Student: The target is a UL30 family ribosomal protein.

Target sequence: MEETKKTKAKKESSFEKDLGENKNKIEHKPSHGSGKITVVIRIAGEVKVKPEVRETLDRLRLRRKYTCILVKTHDKALMGMVDRVKYHVSYGEIEKDILEKLIRARAMSVKKEKINAGDISDEIIKGKSLSDLGLKPFFRLHPPRGGIRSKIQYPKGVLGNNKQDINKLVERML

Starting antibody Fv, heavy and light chains: VH: QITLKESGPTLVKPTQTLTLTCTFSGFSVSSRSLIASWIRQPPGKALEWLALIEYEDWTDNNPSLKSRLTVTKDTSKNQVVLTMTNMDPVDTATYYCAREDEYGAFDYWGQGTLVTVSS VL: DIQMTQSPSSLSTSVGDRVTITCRASQGISEDLAWYQQKPGKAPKLLIYEASTLQSGVASRFSGSGSGTDFTFTISSLQPEDVATYFCQQDENLLPTFGQGTKLEIK

Predicted starting complex, target first:
């Protein structure tokens, strides 16, 4: 679960007593989206994108059609930005096996190091960013095989929150 | 409005390193929407994409030329710079810089500069 | 990489005629195709992107269509100023490639 650097019994400069649960100070509730990853894909929309929307897309690093990013599902600030551009992107929660396929097919190493897609996807789920792992913080995908039926909101079209169907879309774009 | 201009040597000897600059006017190379490419056209032949640089200095190079190409950006001069090593007569071409739009098309081009590689 | 093949390689026709140029991709590229006009000694000028969308400021006599592997560029009524070489370009696989061009001349 949380593999944070929050040390438990680590030997570095900790003076805390090792006994006694700190339960009355910690309200444990499952983090919404803890360990969960939302994939966001720029599908494009109108030919002329409004300046405000273009700025948001640029800040998300969705600068080109079919660019894809990963967002921690619990990151409210980034997910709020995704919602602002929901008419231009497709997004949803990615499954681990599809994440691994995505990384294997499309990850771009900054330092030309050999990558292991399984190891990388494990680290991403643990909370590391693509940048932490020496990768470009985006992917460039193939247009969907079979085409895009409609550029309107899910479920009638491809745009917006595709929920679990995003995994089918990602796989068609590898 | 938005213009791009290539500058650099027009004659280079084999094995030398070519350095070309692309100066933008009317658009900042510090823009978050920057995608700038270098593209060449040998006389009478098809255009060939060489490399690009993006806002955060992410670059991609044509794999067939990757080890020879470096693209950088000089924000103080509003320029994008191509460096190409080990020039050969087959590299004789008109070299363009171009801005890439969000659909992968090149909507603004410089006039190009002919680079001749000969002894 | 994706090979772009244009047909014909050259074309000579009369002012007012309809001109059709085709471009074939060696594999599916969806609609990720652009058309350019290049006059001698000049840089290419973008005419059409996304296979069929006309670039701002481009005359309406130019049009494009197609998807997948087969694409068509049309000039509905040729004008004297349309004498140029025309190319297609794809960017589906993040390695842009260009067709070899079609030289268009007036008879």
């Amino acid at each position: 679960m949380e593999e944070t650097k929050k040390t438990k019994a680590k030997k570095e400069s900790s003076f805390e007593k090792d006994l006694g649960e700190n339960k009355n100070k910690i309200e444990h509730k499952p983090s919404h989206g803890s360990g969960k990853i939302t994939v966001v894909i720029r599908i494009a929309g109108e030919v002329k994108v409004k300046p405000e929307v273009r700025e948001t897309l640029d800040r998300l690093r969705l600068r080109r059609k079919y660019t894809c990013i990963l967002v921690k599902t619990h990151d409210k600030a980034l997910m709020g930005m995704v919602d602002r551009v929901k008419y231009h992107v497709s997004y949803g929660e990615i499954e681990k096996d599809i994440l691994e396929k995505l990384i294997r097919a499309r990850a771009m190493s900054v330092k030309k190091e050999k990558i292991n897609a399984g190891d990388i996807s494990d680290e991403i789920i643990k909370g590391k960013s693509l940048s932490d792992l020496g990768l470009k913080p985006f992917f460039r995908l193939h247009p969907p095989r079979g085409g895009i039926r409609s550029k309107i909101q899910y479920p009638k079209g491809v745009l917006g929150n595709n929920k679990q169907d995003i995994n089918k879309l990602v796989e068609r774009m590898l | 409005q938005i213009t791009l201009k290539e500058s650099g040597p027009t004659l280079v000897k084999p094995t030398q390193t070519l350095t070309l600059t692309c100066t933008f006017s009317g658009f900042s190379v510090s823009s978050r929407s920057l995608i700038a490419s270098w593209i060449r056209q040998p006389p009478g032949k098809a255009l060939e994409w060489l490399a690009l640089i993006e806002y955060e200095d992410w670059t991609d190079n044509n794999p067939s030329l990757k080890s020879r190409l470096t693209v950088t950006k000089d924000t103080s001069k509003n320029q994008v710079v191509l460096t190409m090593t080990n020039m050969d007569p087959v590299d004789t071409a008109t070299y363009y810089c171009a801005r890439e739009d969000e659909y992968g098309a090149f909507d603004y081009w410089g006039q190009g500069t002919l680079v001749t590689v000969s002894s | 990489d994706i090979q772009m093949t244009q047909s014909p390689s050259s074309l000579s026709t009369s002012v007012g005629d309809r001109v059709t140029i085709t471009c074939r991709a060696s594999q599916g590229i969806s609609e990720d195709l652009a058309w350019y006009q290049q006059k001698p000694g000049k840089a290419p000028k973008l005419l059409i992107y996304e296979a069929s969308t006309l670039q701002s400021g481009v005359a309406s006599r130019f049009s494009g269509s197609g998807s997948g592997t087969d694409f068509t560029f049309t000039i509905s009524s040729l004008q004297p100023e349309d004498v140029a070489t025309y190319f297609c370009q794809q960017d589906e696989n993040l390695l842009p490639t260009f067709g070899q061009g079609t030289k268009l001349e007036i008879k």

Every structure and change in binding here is a prediction, not a measurement.

Numbering each chain sequentially, what does light glutamate 92 to aspartate do?

Tutor: Predicted affinity increases greatly, making this the best design so far. The shorter CDR-L3 side chain still hydrogen-bonds to target His142 and rests against Pro143, but no longer packs against the histidine. Light Asn93 gains hydrogen bonds to target Arg64 and the Lys65 backbone, and heavy Glu56 gains a salt bridge to target Arg63, while light Leu94 leaves target Arg140. Shortening may let the surrounding interface settle better.

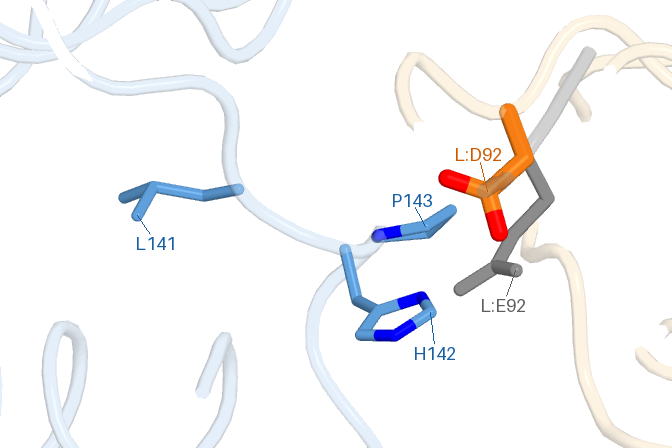
Light glutamate 92 (gray) to aspartate (orange), with target His142 and Pro143 in blue. Each close-up shows one of several predicted models, with close polar atoms joined by dashes; the text goes by what most predictions agree on, which may be fewer bonds.

Student: What about light aspartate 92 to tyrosine?

Tutor: The modelled interaction gets much weaker, so aspartate stays. A bulky ring may not fit beside target His142 and Pro143, but this variant cannot be placed reliably, leaving its contacts unknown.

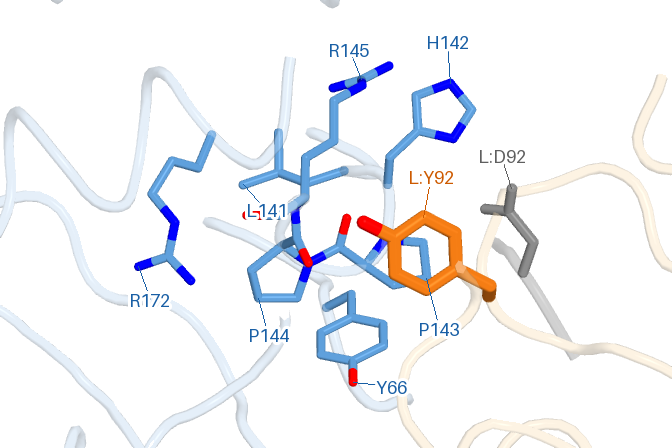
Light aspartate 92 to tyrosine, overlaid on the earlier pose near target His142 and Pro143.

Student: And heavy glutamate 56 to tyrosine?

Tutor: Predicted affinity is lower. In CDR-H2, glutamate forms salt bridges with target Arg61 and Arg63. Tyrosine lies against them without offsetting their positive charge, probably a poor trade. Heavy Tyr55 and Glu102 also lose packing, and the substitution is dropped.

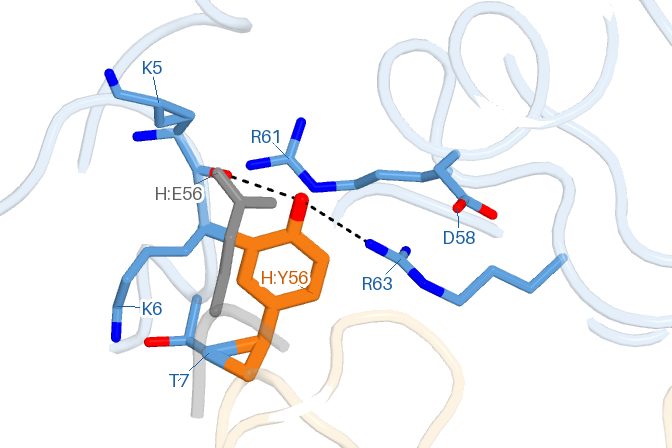
Heavy glutamate 56 to tyrosine, near target Arg61 and Arg63.

Student: How does heavy glutamate 102 to glycine fare?

Tutor: Predicted affinity is about the same, and glutamate is retained. This CDR-H3 position loses its packing against target Arg42 but keeps a backbone-to-backbone hydrogen bond with Lys65, suggesting that the main chain matters more here.

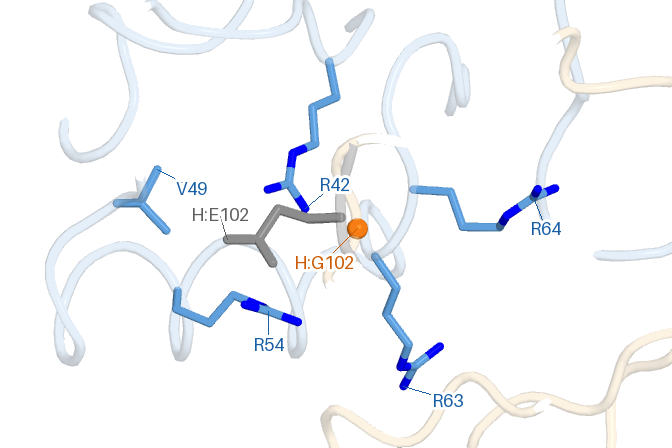
Heavy glutamate 102 to glycine, near target Arg42 and Arg54.

Student: What happens with light leucine 94 to threonine?

Tutor: The modelled interaction is essentially unchanged, so leucine remains. It sits against target Arg106 and His142, whereas threonine only grazes Arg106. Heavy Arg32 also loses its salt bridge to target Glu55. These contacts seem to contribute little.

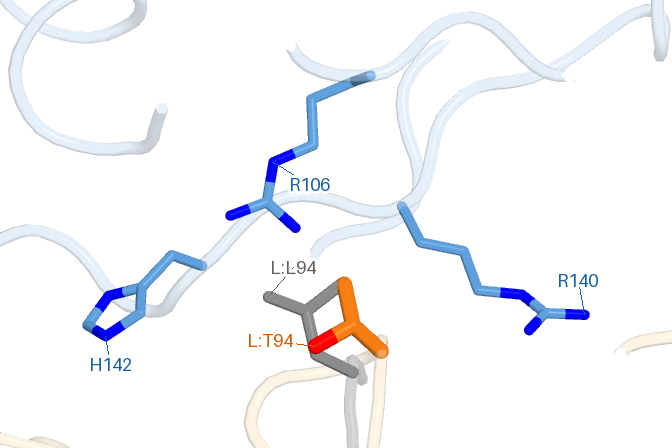
Light leucine 94 to threonine, with target Arg106 and His142.

Student: And light glutamate 50 to tyrosine?

Tutor: Predicted affinity decreases sharply, and glutamate stays. This CDR-L2 residue exchanges a salt bridge with target Lys65 for packing against Gly45 and Glu46, while heavy Arg32 loses contact with target Asp58. Pairing the lysine's charge appears far more valuable than adding a ring.

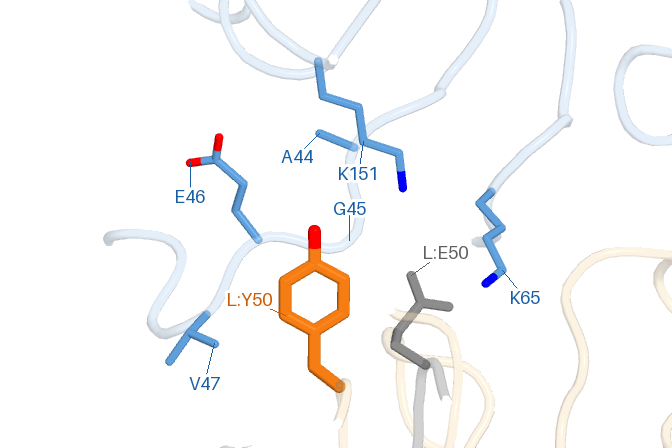
Light glutamate 50 to tyrosine, with target Gly45, Glu46 and Lys65.

Student: What does heavy arginine 32 to serine do?

Tutor: The modelled interaction gets weaker, so arginine is kept. From CDR-H1, it pairs with Glu55 and lies against Asp58 on a target helix, despite the like charge of nearby Arg59. Serine preserves only the backbone hydrogen bond to target Arg63, presumably lacking the reach for the helix.

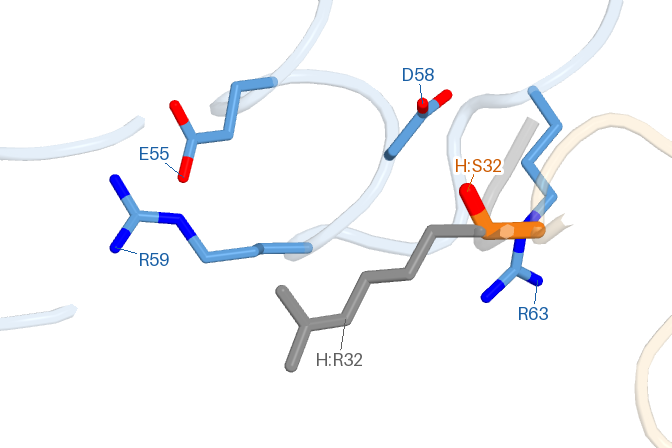
Heavy arginine 32 to serine, with target Glu55, Asp58, Arg59 and Arg63.

Student: How about light aspartate 92 to threonine?

Tutor: Predicted affinity is higher, and this becomes the best design so far. Threonine stays against target Pro143 but gives up the His142 hydrogen bond, and light Leu94 loses its packing on target Arg106. Those losses do not explain the gain, though they suggest compactness matters more than charge at this position.

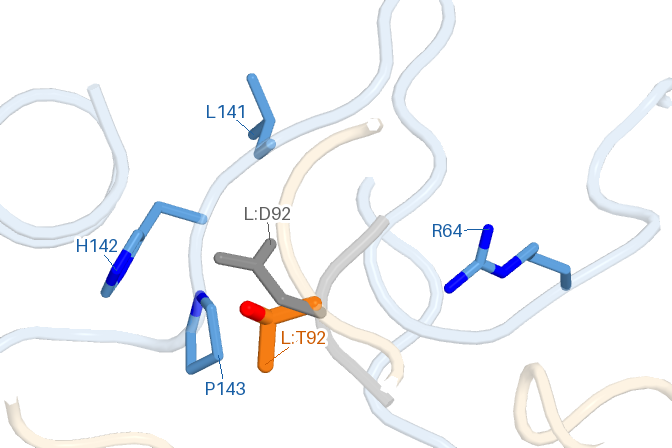
Light aspartate 92 to threonine, beside target His142 and Pro143.

Student: And heavy arginine 32 to alanine?

Tutor: Predicted affinity decreases, so arginine remains. In the best design so far it packs against target Asp58 and Arg59. Alanine keeps Asp58 and the backbone bond to target Arg63 but loses Arg59. New contacts from light Asp32 and Asn93 to target Tyr66 apparently cannot compensate.

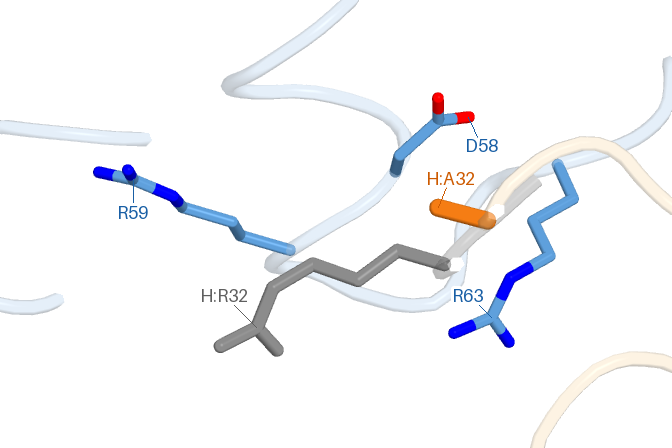
Heavy arginine 32 to alanine, with target Asp58, Arg59 and Arg63.

Student: What comes of heavy isoleucine 35 to aspartate?

Tutor: The modelled interaction gets far weaker, and isoleucine stays. It packs against target Arg64, which aspartate scarcely reaches. Heavy Glu56 also loses its salt bridge to target Arg63, and heavy Glu102 its packing against target Arg42. Even beside an arginine, this CDR-H1 position seems to need nonpolar bulk rather than an acid.

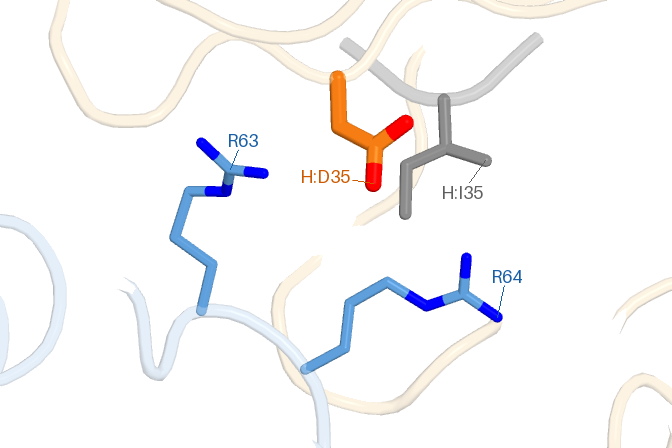
Heavy isoleucine 35 to aspartate, beside target Arg63 and Arg64.

Student: What about light serine 30 to phenylalanine?

Tutor: Predicted affinity is lower, so serine is retained. It only brushes target Tyr66 and Pro143, whereas the ring extends from CDR-L1 to target Gly147, Ile148 and Lys151. Light Asp32 and Asp91 gain interactions too, so the contacts leave this result unexplained.

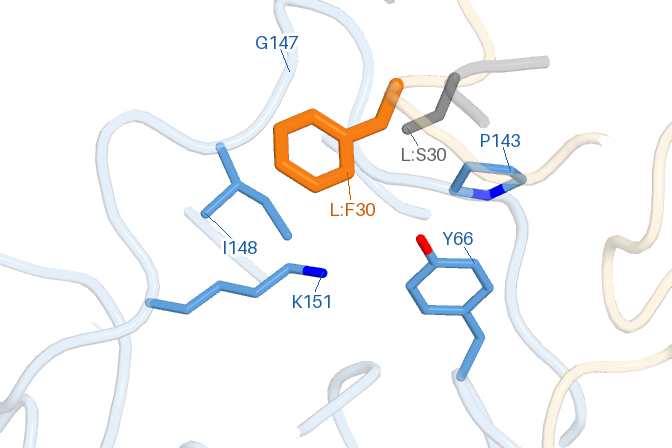
Light serine 30 to phenylalanine, with target Gly147, Ile148 and Lys151.

Student: And heavy arginine 32 to tyrosine?

Tutor: The modelled interaction gets weaker, leaving arginine in place. Like alanine, tyrosine keeps target Asp58 and the backbone bond to Arg63 but loses Arg59. Bulk alone seems insufficient, and arginine's long, flexible, charged side chain may suit this helix better.

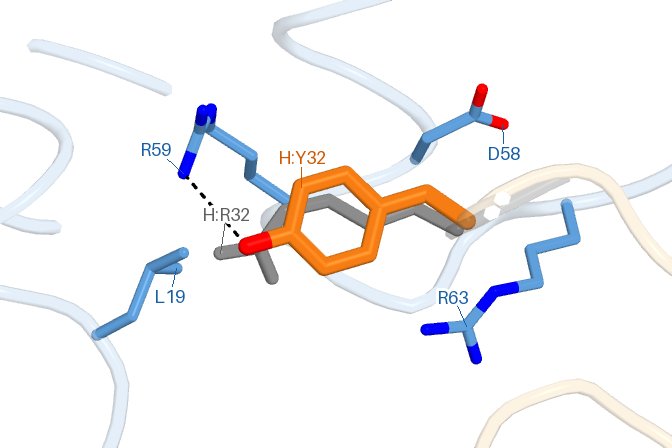
Heavy arginine 32 to tyrosine, with target Asp58, Arg59 and Arg63.

Student: How does light aspartate 32 to glutamate fare?

Tutor: Predicted affinity increases, and the substitution is carried forward. This CDR-L1 acid keeps its salt bridge to target Lys65 and now also packs against Lys65 and Tyr66. The extra methylene probably improves the fit while preserving the charge.

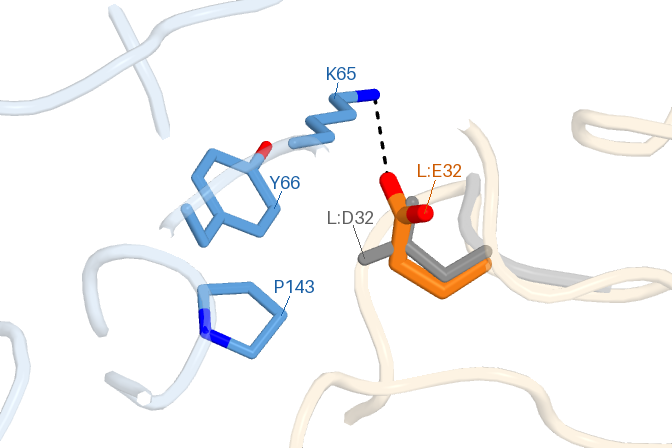
Light aspartate 32 to glutamate, with the old binder overlaid on the new pose near target Lys65 and Tyr66.

Student: What happens with heavy aspartate 60 to tyrosine?

Tutor: Predicted affinity decreases, so aspartate stays. Its salt bridges from CDR-H2 to target Lys136 and Arg140 give way to packing against Met108. That loss seems to outweigh the bridges light Glu31 gains with target Lys65 and Lys151.

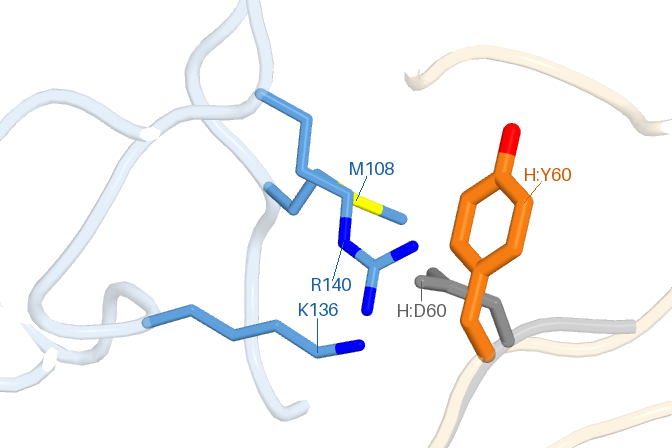
Heavy aspartate 60 to tyrosine, with target Met108, Lys136 and Arg140.

Student: And light aspartate 91 to threonine?

Tutor: The modelled interaction gets stronger, and threonine is kept. Aspartate makes only glancing contact with target Arg64, whereas threonine forms a backbone hydrogen bond to it. Heavy Ile35 gains packing against target Arg63, and light Asn93 against target Tyr66, though heavy Glu100 loses its packing against target Arg64. Removing a poorly paired charge may help CDR-L3 settle.

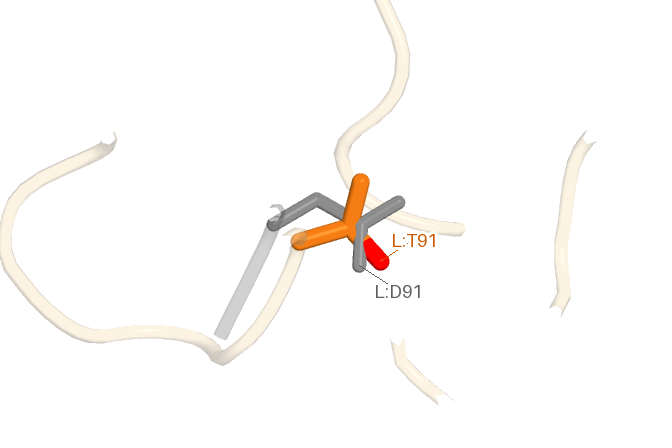
Light aspartate 91 to threonine, with no target residue close enough to draw.

Student: Which design is best overall?

Tutor: The one with light Glu32, Thr91 and Thr92. Its predicted affinity is far higher than the starting design's, and its interface is modelled with confidence.

Its sequence: VH: QITLKESGPTLVKPTQTLTLTCTFSGFSVSSRSLIASWIRQPPGKALEWLALIEYEDWTDNNPSLKSRLTVTKDTSKNQVVLTMTNMDPVDTATYYCAREDEYGAFDYWGQGTLVTVSS VL: DIQMTQSPSSLSTSVGDRVTITCRASQGISEELAWYQQKPGKAPKLLIYEASTLQSGVASRFSGSGSGTDFTFTISSLQPEDVATYFCQQTTNLLPTFGQGTKLEIK

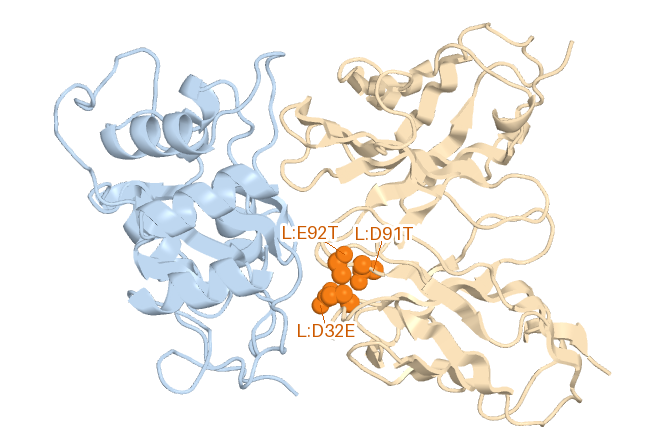
The final complex, with the target pale blue, the binder pale orange and side chains that differ from the start as orange spheres.

Student: What does this target want from a binder?

Tutor: The predictions favor acids that reach its basic loops: light Glu50 and Glu32 at target Lys65, heavy Glu56 at target Arg61 and Arg63, and heavy Asp60 at target Lys136 and Arg140. They also favor nonpolar heavy Ile35 against target Arg64, long heavy Arg32 along the target helix, and compact, neutral threonines at light 91 and 92. Heavy Trp58 and light Asn93 make broad contacts, though no variant tests them, while heavy 102 and light 94 tolerate the smaller residues tried.

They disfavor replacing paired acids with tyrosine, putting aromatic rings at light 30 or 92, introducing aspartate at heavy 35, and giving up heavy Arg32.